The target is DNA topoisomerase IV subunit A from Flavobacterium, possibly a single domain of it: MLKYLVTFFLIASSIAFSQDLDCTDFRTGEFRYTDPNLSGIIVIRTEKLQIERYEETGEEVHLYIDWISECEYTLTYKKIINPSTKRLKKNMTGKEMPVKILKIEGNVMTYFTKFEGMELTGDLQKILDN

The starting binder is a 125-residue nanobody: QVQLVESGGGSVQAGGSLRLSCAASGNFKSLNMFGWFRQGPGKEREGVASIFTKRGRSYYTDSVKGRFTISQDNAKNTIYLQMNSLKPEDTAMYFCAGGTFASPLILAPEFYDYWGRGTQVTVSS

In silico complex, binder last:
Amino acid sequence: MLKYLVTFFLIASSIAFSQDLDCTDFRTGEFRYTDPNLSGIIVIRTEKLQIERYEETGEEVHLYIDWISECEYTLTYKKIINPSTKRLKKNMTGKEMPVKILKIEGNVMTYFTKFEGMELTGDLQKILDN
Amino acid sequence: QVQLVESGGGSVQAGGSLRLSCAASGNFKSLNMFGWFRQGPGKEREGVASIFTKRGRSYYTDSVKGRFTISQDNAKNTIYLQMNSLKPEDTAMYFCAGGTFASPLILAPEFYDYWGRGTQVTVSS
Repeated sequence: MLKYLVTFFLIASSIAFSQDLDCTDFRTGEFRYTDPNLSGIIVIRTEKLQIERYEETGEEVHLYIDWISECEYTLTYKKIINPSTKRLKKNMTGKEMPVKILKIEGNVMTYFTKFEGMELTGDLQKILDN
Repeated sequence: QVQLVESGGGSVQAGGSLRLSCAASGNFKSLNMFGWFRQGPGKEREGVASIFTKRGRSYYTDSVKGRFTISQDNAKNTIYLQMNSLKPEDTAMYFCAGGTFASPLILAPEFYDYWGRGTQVTVSS
């Protein structure tokens, strides 16, 4: 009886591979990395800034965020507040990190970036107000 | 208050292997990342391999994947870099580093607070 509804469009699955992402809900808000090794970091994203706060110490990394397209943005290092060492963390200032959102599943975005010869992927989970 | 001391560097012919060791002392249990970095002649320091200390997930730069392995031995407070199939391009001063904060940019030297003095690795053709 319900097998008559199986005729809808296997075509849509192949077309949606990486081209029809809606990244609007991820442009601002609060996020956490899903990697347990990064669980102590809160990511705060506004229209112009991304702030990564280390909850244990209160240290913050401030980045400019600039959206190139709906699902691509550049992070540019602005400053690191209250660094634990005097080593040259200011060497990051002005460095650009291009980011592409590859996939969205619910409130989780998967990102890809290349930075100084490294290719990195990861997941950010948007924190929802409940 | 963390000290890192590298050993195991030396000269080897291409195709050979070396194992670097990094002995950690002091308040190293506060660290969230360990990494191996290298600096070749006239080049900037670059990440080679790194590991999160708490859950042991490791990362590698593309040029060493499949050839190098980072590991930690918690009983000996030592971080290792096993380097196999060495190439002349691997010639560099190798540094052990420790980071207080966990960072998604775990191979970026700017996020590491403590550094060893380095050990030279020379690979001849």

The site combines target strands, which carry hydrophobic and aromatic residues such as Y33, Y54, Y77, M97, F115 and M118, with loops that include D35 to L38 and K89, K90 and M92. The nanobody's CDR2 meets the D35 to L38 loop, while CDR3 lies across the strands. Numbering is sequential along each chain, with no antibody scheme, and residues below belong to the binder unless marked as the target's.

All structures are computed, and each outcome comes from comparing predicted interfaces, with nothing measured.

Problem 1. What do the CDR3 mutations L107D and D113Y do to the starting design?

Solution. They are predicted to weaken binding greatly. L107 originally rests against target M118 and D113 against target T85, but the variant cannot be placed reliably. A charge beside methionine is plausibly costly, though neither mutation is tested alone.

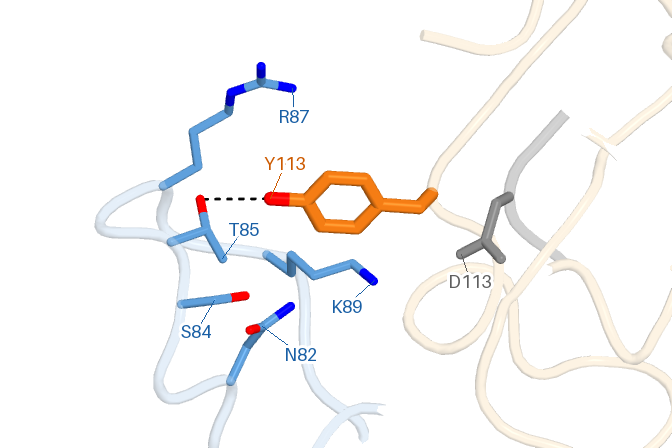
D113Y near target T85, R87 and K89, with the old side chain gray, the new one orange and target residues blue. Only one of the repeated predictions is pictured each time, with dashes for its possible hydrogen bonds; the discussion ignores those that don't recur across predictions.

Problem 2. How does the starting design fare with A102L and Y112R in CDR3?

Solution. It underperforms in silico, with no dependable pose. A102 lightly brushes target N37, L38, I41 and Y54, while Y112 has no consistent partner. Leucine may crowd that space, but the arginine could also matter.

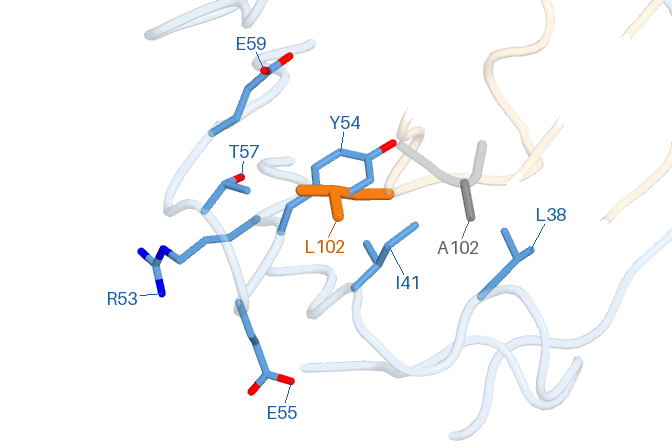
A102L, overlaid on the earlier pose, among target L38, I41 and Y54.

Problem 3. What follows from P104Y in CDR3?

Solution. Predicted binding is about unchanged, and proline stays. P104 sits against target Y33 and L38. Tyrosine keeps the first contact and trades the second for target M97 and E52, hydrogen bonding to the glutamate. There seems to be room for a ring, without net benefit.

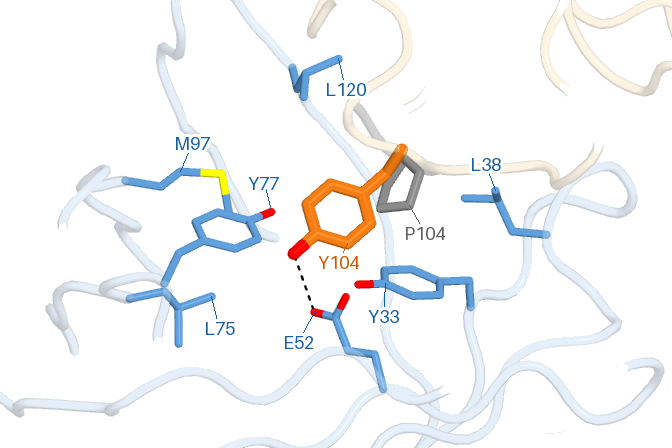
P104Y among target Y33, L38, E52 and M97.

Problem 4. What if A102L is paired with D113K in CDR3?

Solution. The pair is predicted to destabilize the complex. No trustworthy pose shows what replaces alanine's light contacts or the packing of D113 against target T85. Both variants carrying A102L lose ground, which casts suspicion on leucine without isolating it.

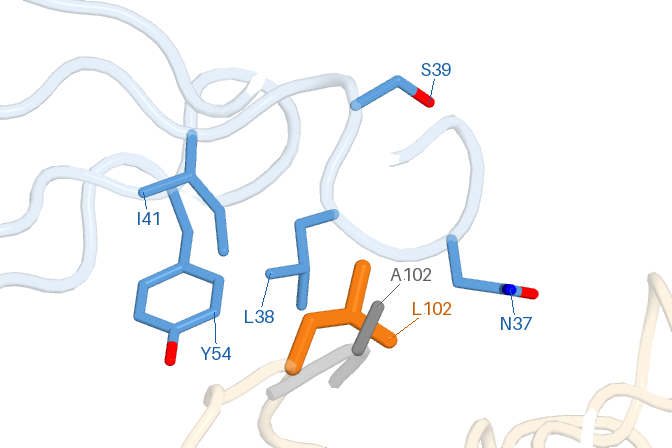
A102L beside target N37, L38, I41 and Y54.

Problem 5. What does F52H do in CDR2?

Solution. It is predicted to weaken binding sharply. F52 lies against target N37 and L38, and with histidine the binder's placement becomes uncertain. The smaller, more polar ring probably covers the target leucine less well.

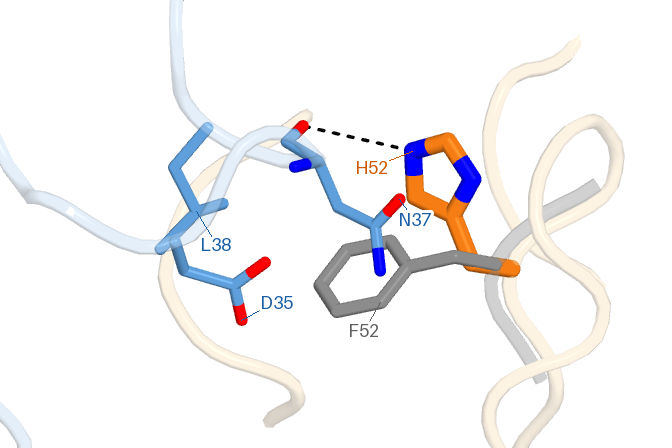
F52H beside target D35, N37 and L38.

Problem 6. How does Y59V in CDR2 compare?

Solution. It performs about equally in silico and is not kept. Tyrosine's hydrogen bond to target D35 disappears, and valine only grazes target M118, suggesting that this bond contributes little.

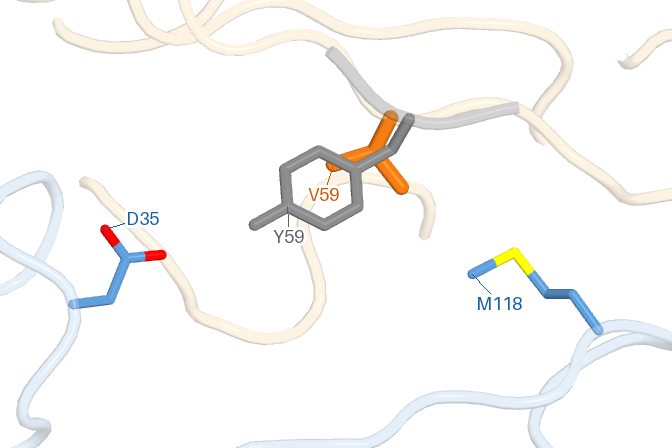
Y59V with target D35 and M118.

Problem 7. What is the effect of F101N with A102D in CDR3?

Solution. The mutations are predicted to destabilize the complex severely, leaving no reliable pose. F101 had covered target Y54 and T57, with A102 near target L38 and I41. Polar replacements may suit this largely nonpolar patch poorly, though their effects cannot be separated.

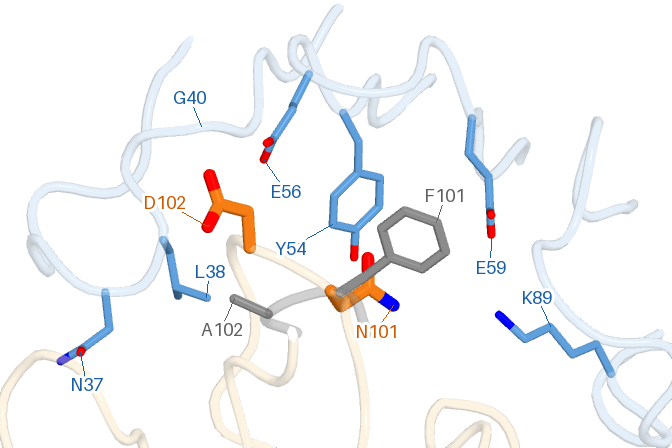
F101N and A102D, overlaid on the earlier pose, near target L38, Y54 and E59.

Problem 8. What happens with R55H in CDR2?

Solution. It is predicted to strengthen binding and gives the best design so far. Histidine retains arginine's packing against target P36 and N37 and adds a backbone hydrogen bond with that asparagine. The compact ring may fit this loop more closely.

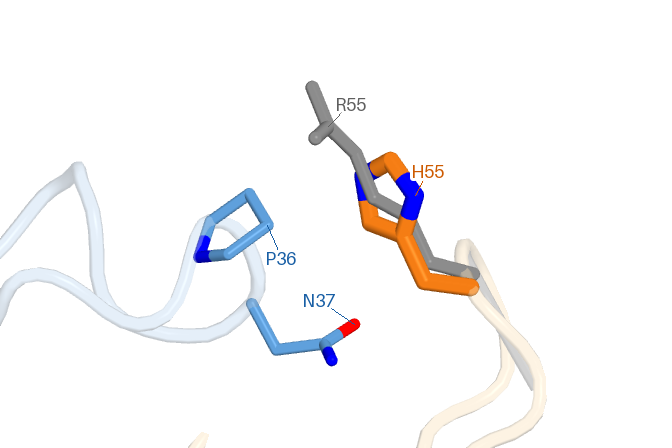
R55H beside target P36 and N37.

Problem 9. With H55 carried forward, what do S103G and L107V do in CDR3?

Solution. The variant underperforms in silico, and its pose shifts. Position 103 goes from skimming target L38 and Y54 to skimming target Y33, L38, Y111 and L120, while V107 reaches target F115 and L120 as well as M118. Framework E44 gains a salt bridge to target K95 but nears the like-charged target E116.

In CDR2, K54 now meets target N37, but F52 loses that contact, and H55 loses both its hydrogen bond and its packing against target P36. These losses may outweigh the gains.

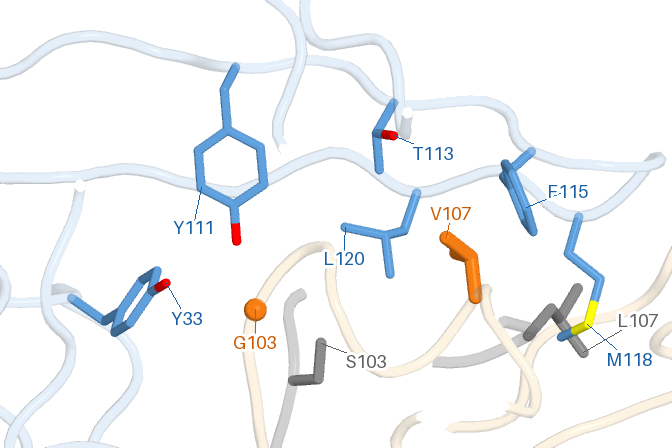
L107V and S103G, with the old binder overlaid on the new pose, near target Y33, F115, M118 and L120.

Problem 10. What comes of F111K in CDR3?

Solution. Predicted stability stays about level, and F111 is retained. Lysine gives up packing against target Y77 and M92 and approaches the positive target R87, while F101 loses target Y54. The contacts do not explain why this costs so little.

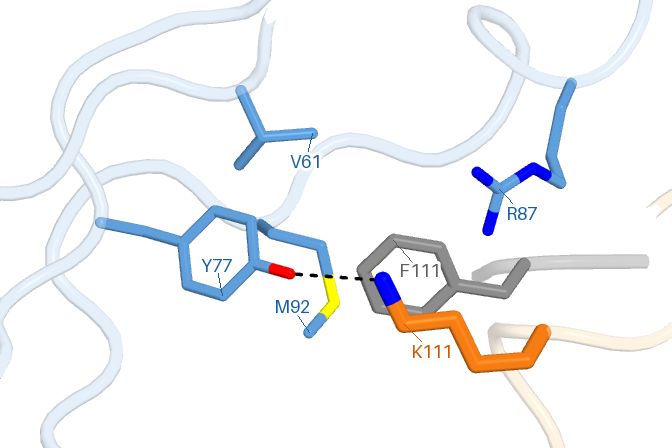
F111K among target Y77, R87 and M92.

Problem 11. How does F52N in CDR2 fare?

Solution. It underperforms by a wide margin in silico. The ring that met target N37 and L38 is gone, and no clear pose emerges. As with histidine, a polar side chain seems unable to replace that nonpolar surface.

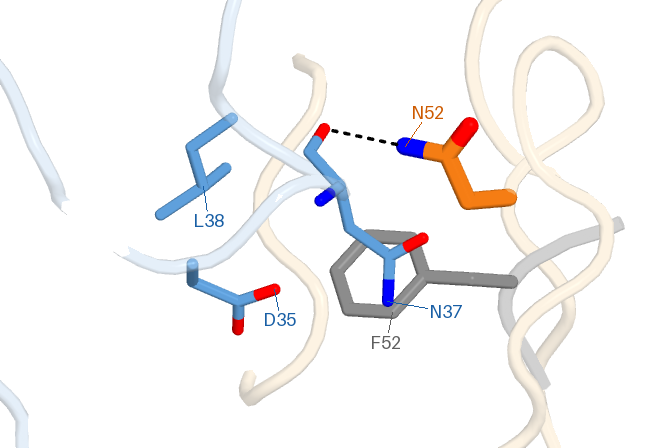
F52N beside target D35, N37 and L38.

Problem 12. What do K54Y in CDR2 and F111W in CDR3 do together?

Solution. They are predicted to weaken binding greatly. K54 had only grazed target N37, and F111 had leaned on target Y77 and M92. The bulkier replacements might not fit, but with the pose unresolved, the cause remains open.

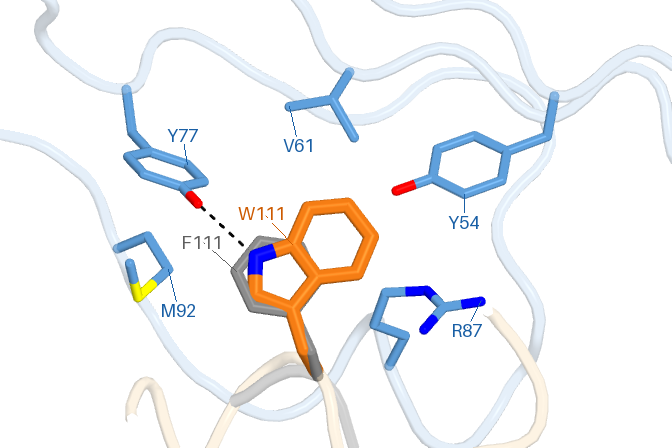
F111W among target V61, Y77, R87 and M92.

Problem 13. What does H55K change in CDR2?

Solution. It is predicted to destabilize the complex. Lysine keeps the packing and backbone hydrogen bond with target N37 but loses target P36. Arginine had the proline contact without the bond, so histidine's advantage may lie in providing both.

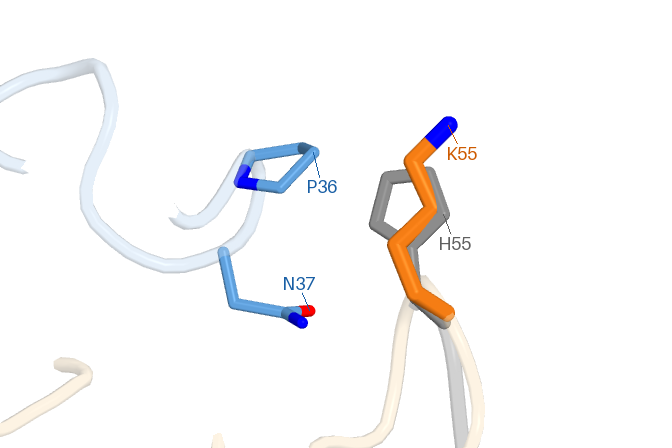
H55K beside target P36 and N37.

Problem 14. What results from F52I in CDR2 with L107Y in CDR3?

Solution. The pair underperforms heavily in silico and cannot be positioned with confidence. Isoleucine may not reproduce the flat face of F52 on target N37 and L38, or tyrosine may be too large where L107 met target M118.

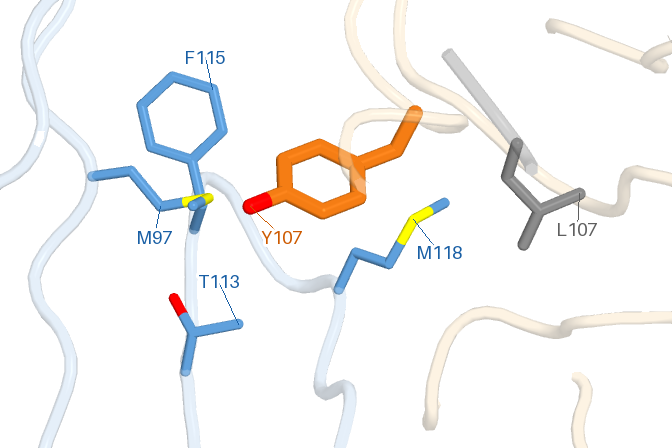
L107Y near target M97, F115 and M118.

Problem 15. How does F101L in CDR3 compare?

Solution. It is predicted to strengthen binding greatly and joins H55 in the best design so far. Phenylalanine touched target Y54 and T57, whereas leucine nestles against target Y54, E59 and I80. E110 also gains a backbone hydrogen bond with target K90. A smaller side chain that is still hydrophobic may let CDR3 seat better.

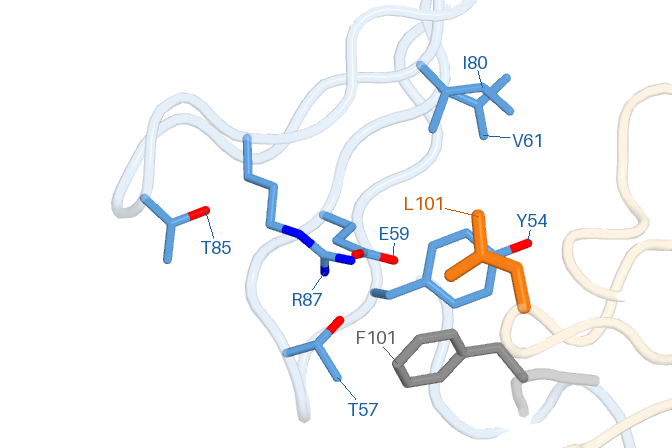
F101L among target Y54, T57, E59 and I80.

Problem 16. With H55 and L101 in place, what do G56P and R57K do in CDR2?

Solution. Together they are predicted to stabilize the complex, and both are kept. Proline loses glycine's faint contact with target N37, and arginine's salt bridge to target D35 becomes a glancing touch from lysine. These contacts do not explain the gain. Proline might stiffen the loop, but neither mutation is isolated.

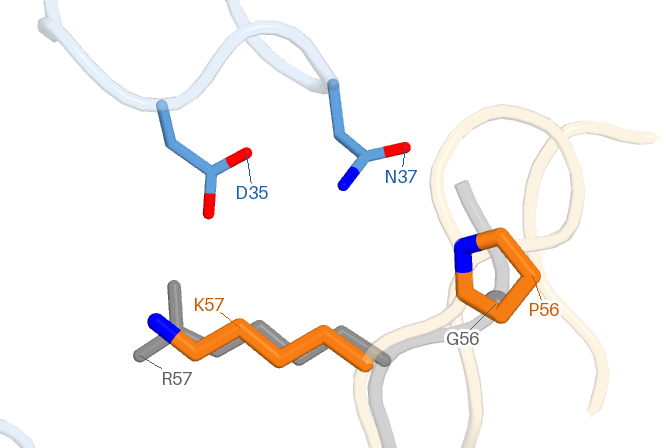
R57K and G56P near target D35 and N37.

The best design overall carries R55H, G56P, R57K and F101L, has a confidently predicted interface, and far outperforms the start in silico: QVQLVESGGGSVQAGGSLRLSCAASGNFKSLNMFGWFRQGPGKEREGVASIFTKHPKSYYTDSVKGRFTISQDNAKNTIYLQMNSLKPEDTAMYFCAGGTLASPLILAPEFYDYWGRGTQVTVSS

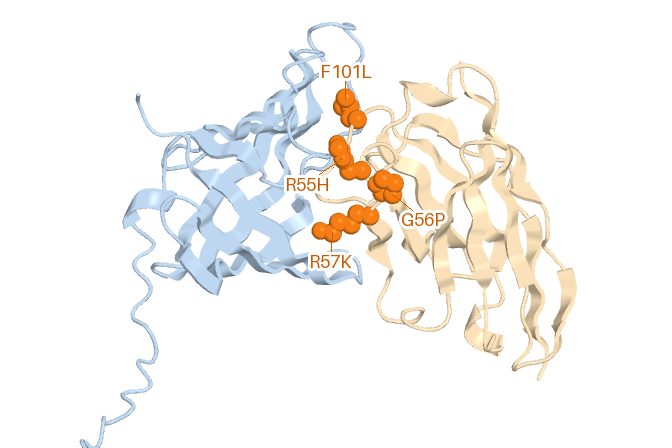
The final complex, with the target pale blue, the binder pale orange and side chains that differ from the start as orange spheres.

The predictions favor a binder that holds the target's P36 to L38 loop with CDR2 and covers the neighboring strands with a largely hydrophobic CDR3. In CDR2, they favor phenylalanine at 52 against target N37 and L38, histidine at 55 against target P36 and N37, and P56 with K57 as a pair.

In CDR3, they favor leucine at 101 against target Y54, beside a small A102 that forms a backbone hydrogen bond with the same tyrosine. The modelled packing continues with P104 on target Y33 and L38, L105 on target Y77, M97 and F115, and L107 on target M118. E110 and D113 form salt bridges with target K95 and K89, respectively, though no trial isolates their value.

Positions 59, 104 and 111 each tolerate a quite different side chain without gain. The predictions argue most clearly against polar replacements at 52, and also against lysine at 55. On the less certain evidence of paired mutations, they discourage asparagine at 101, bulk or charge at 102, and replacing the leucine at 107.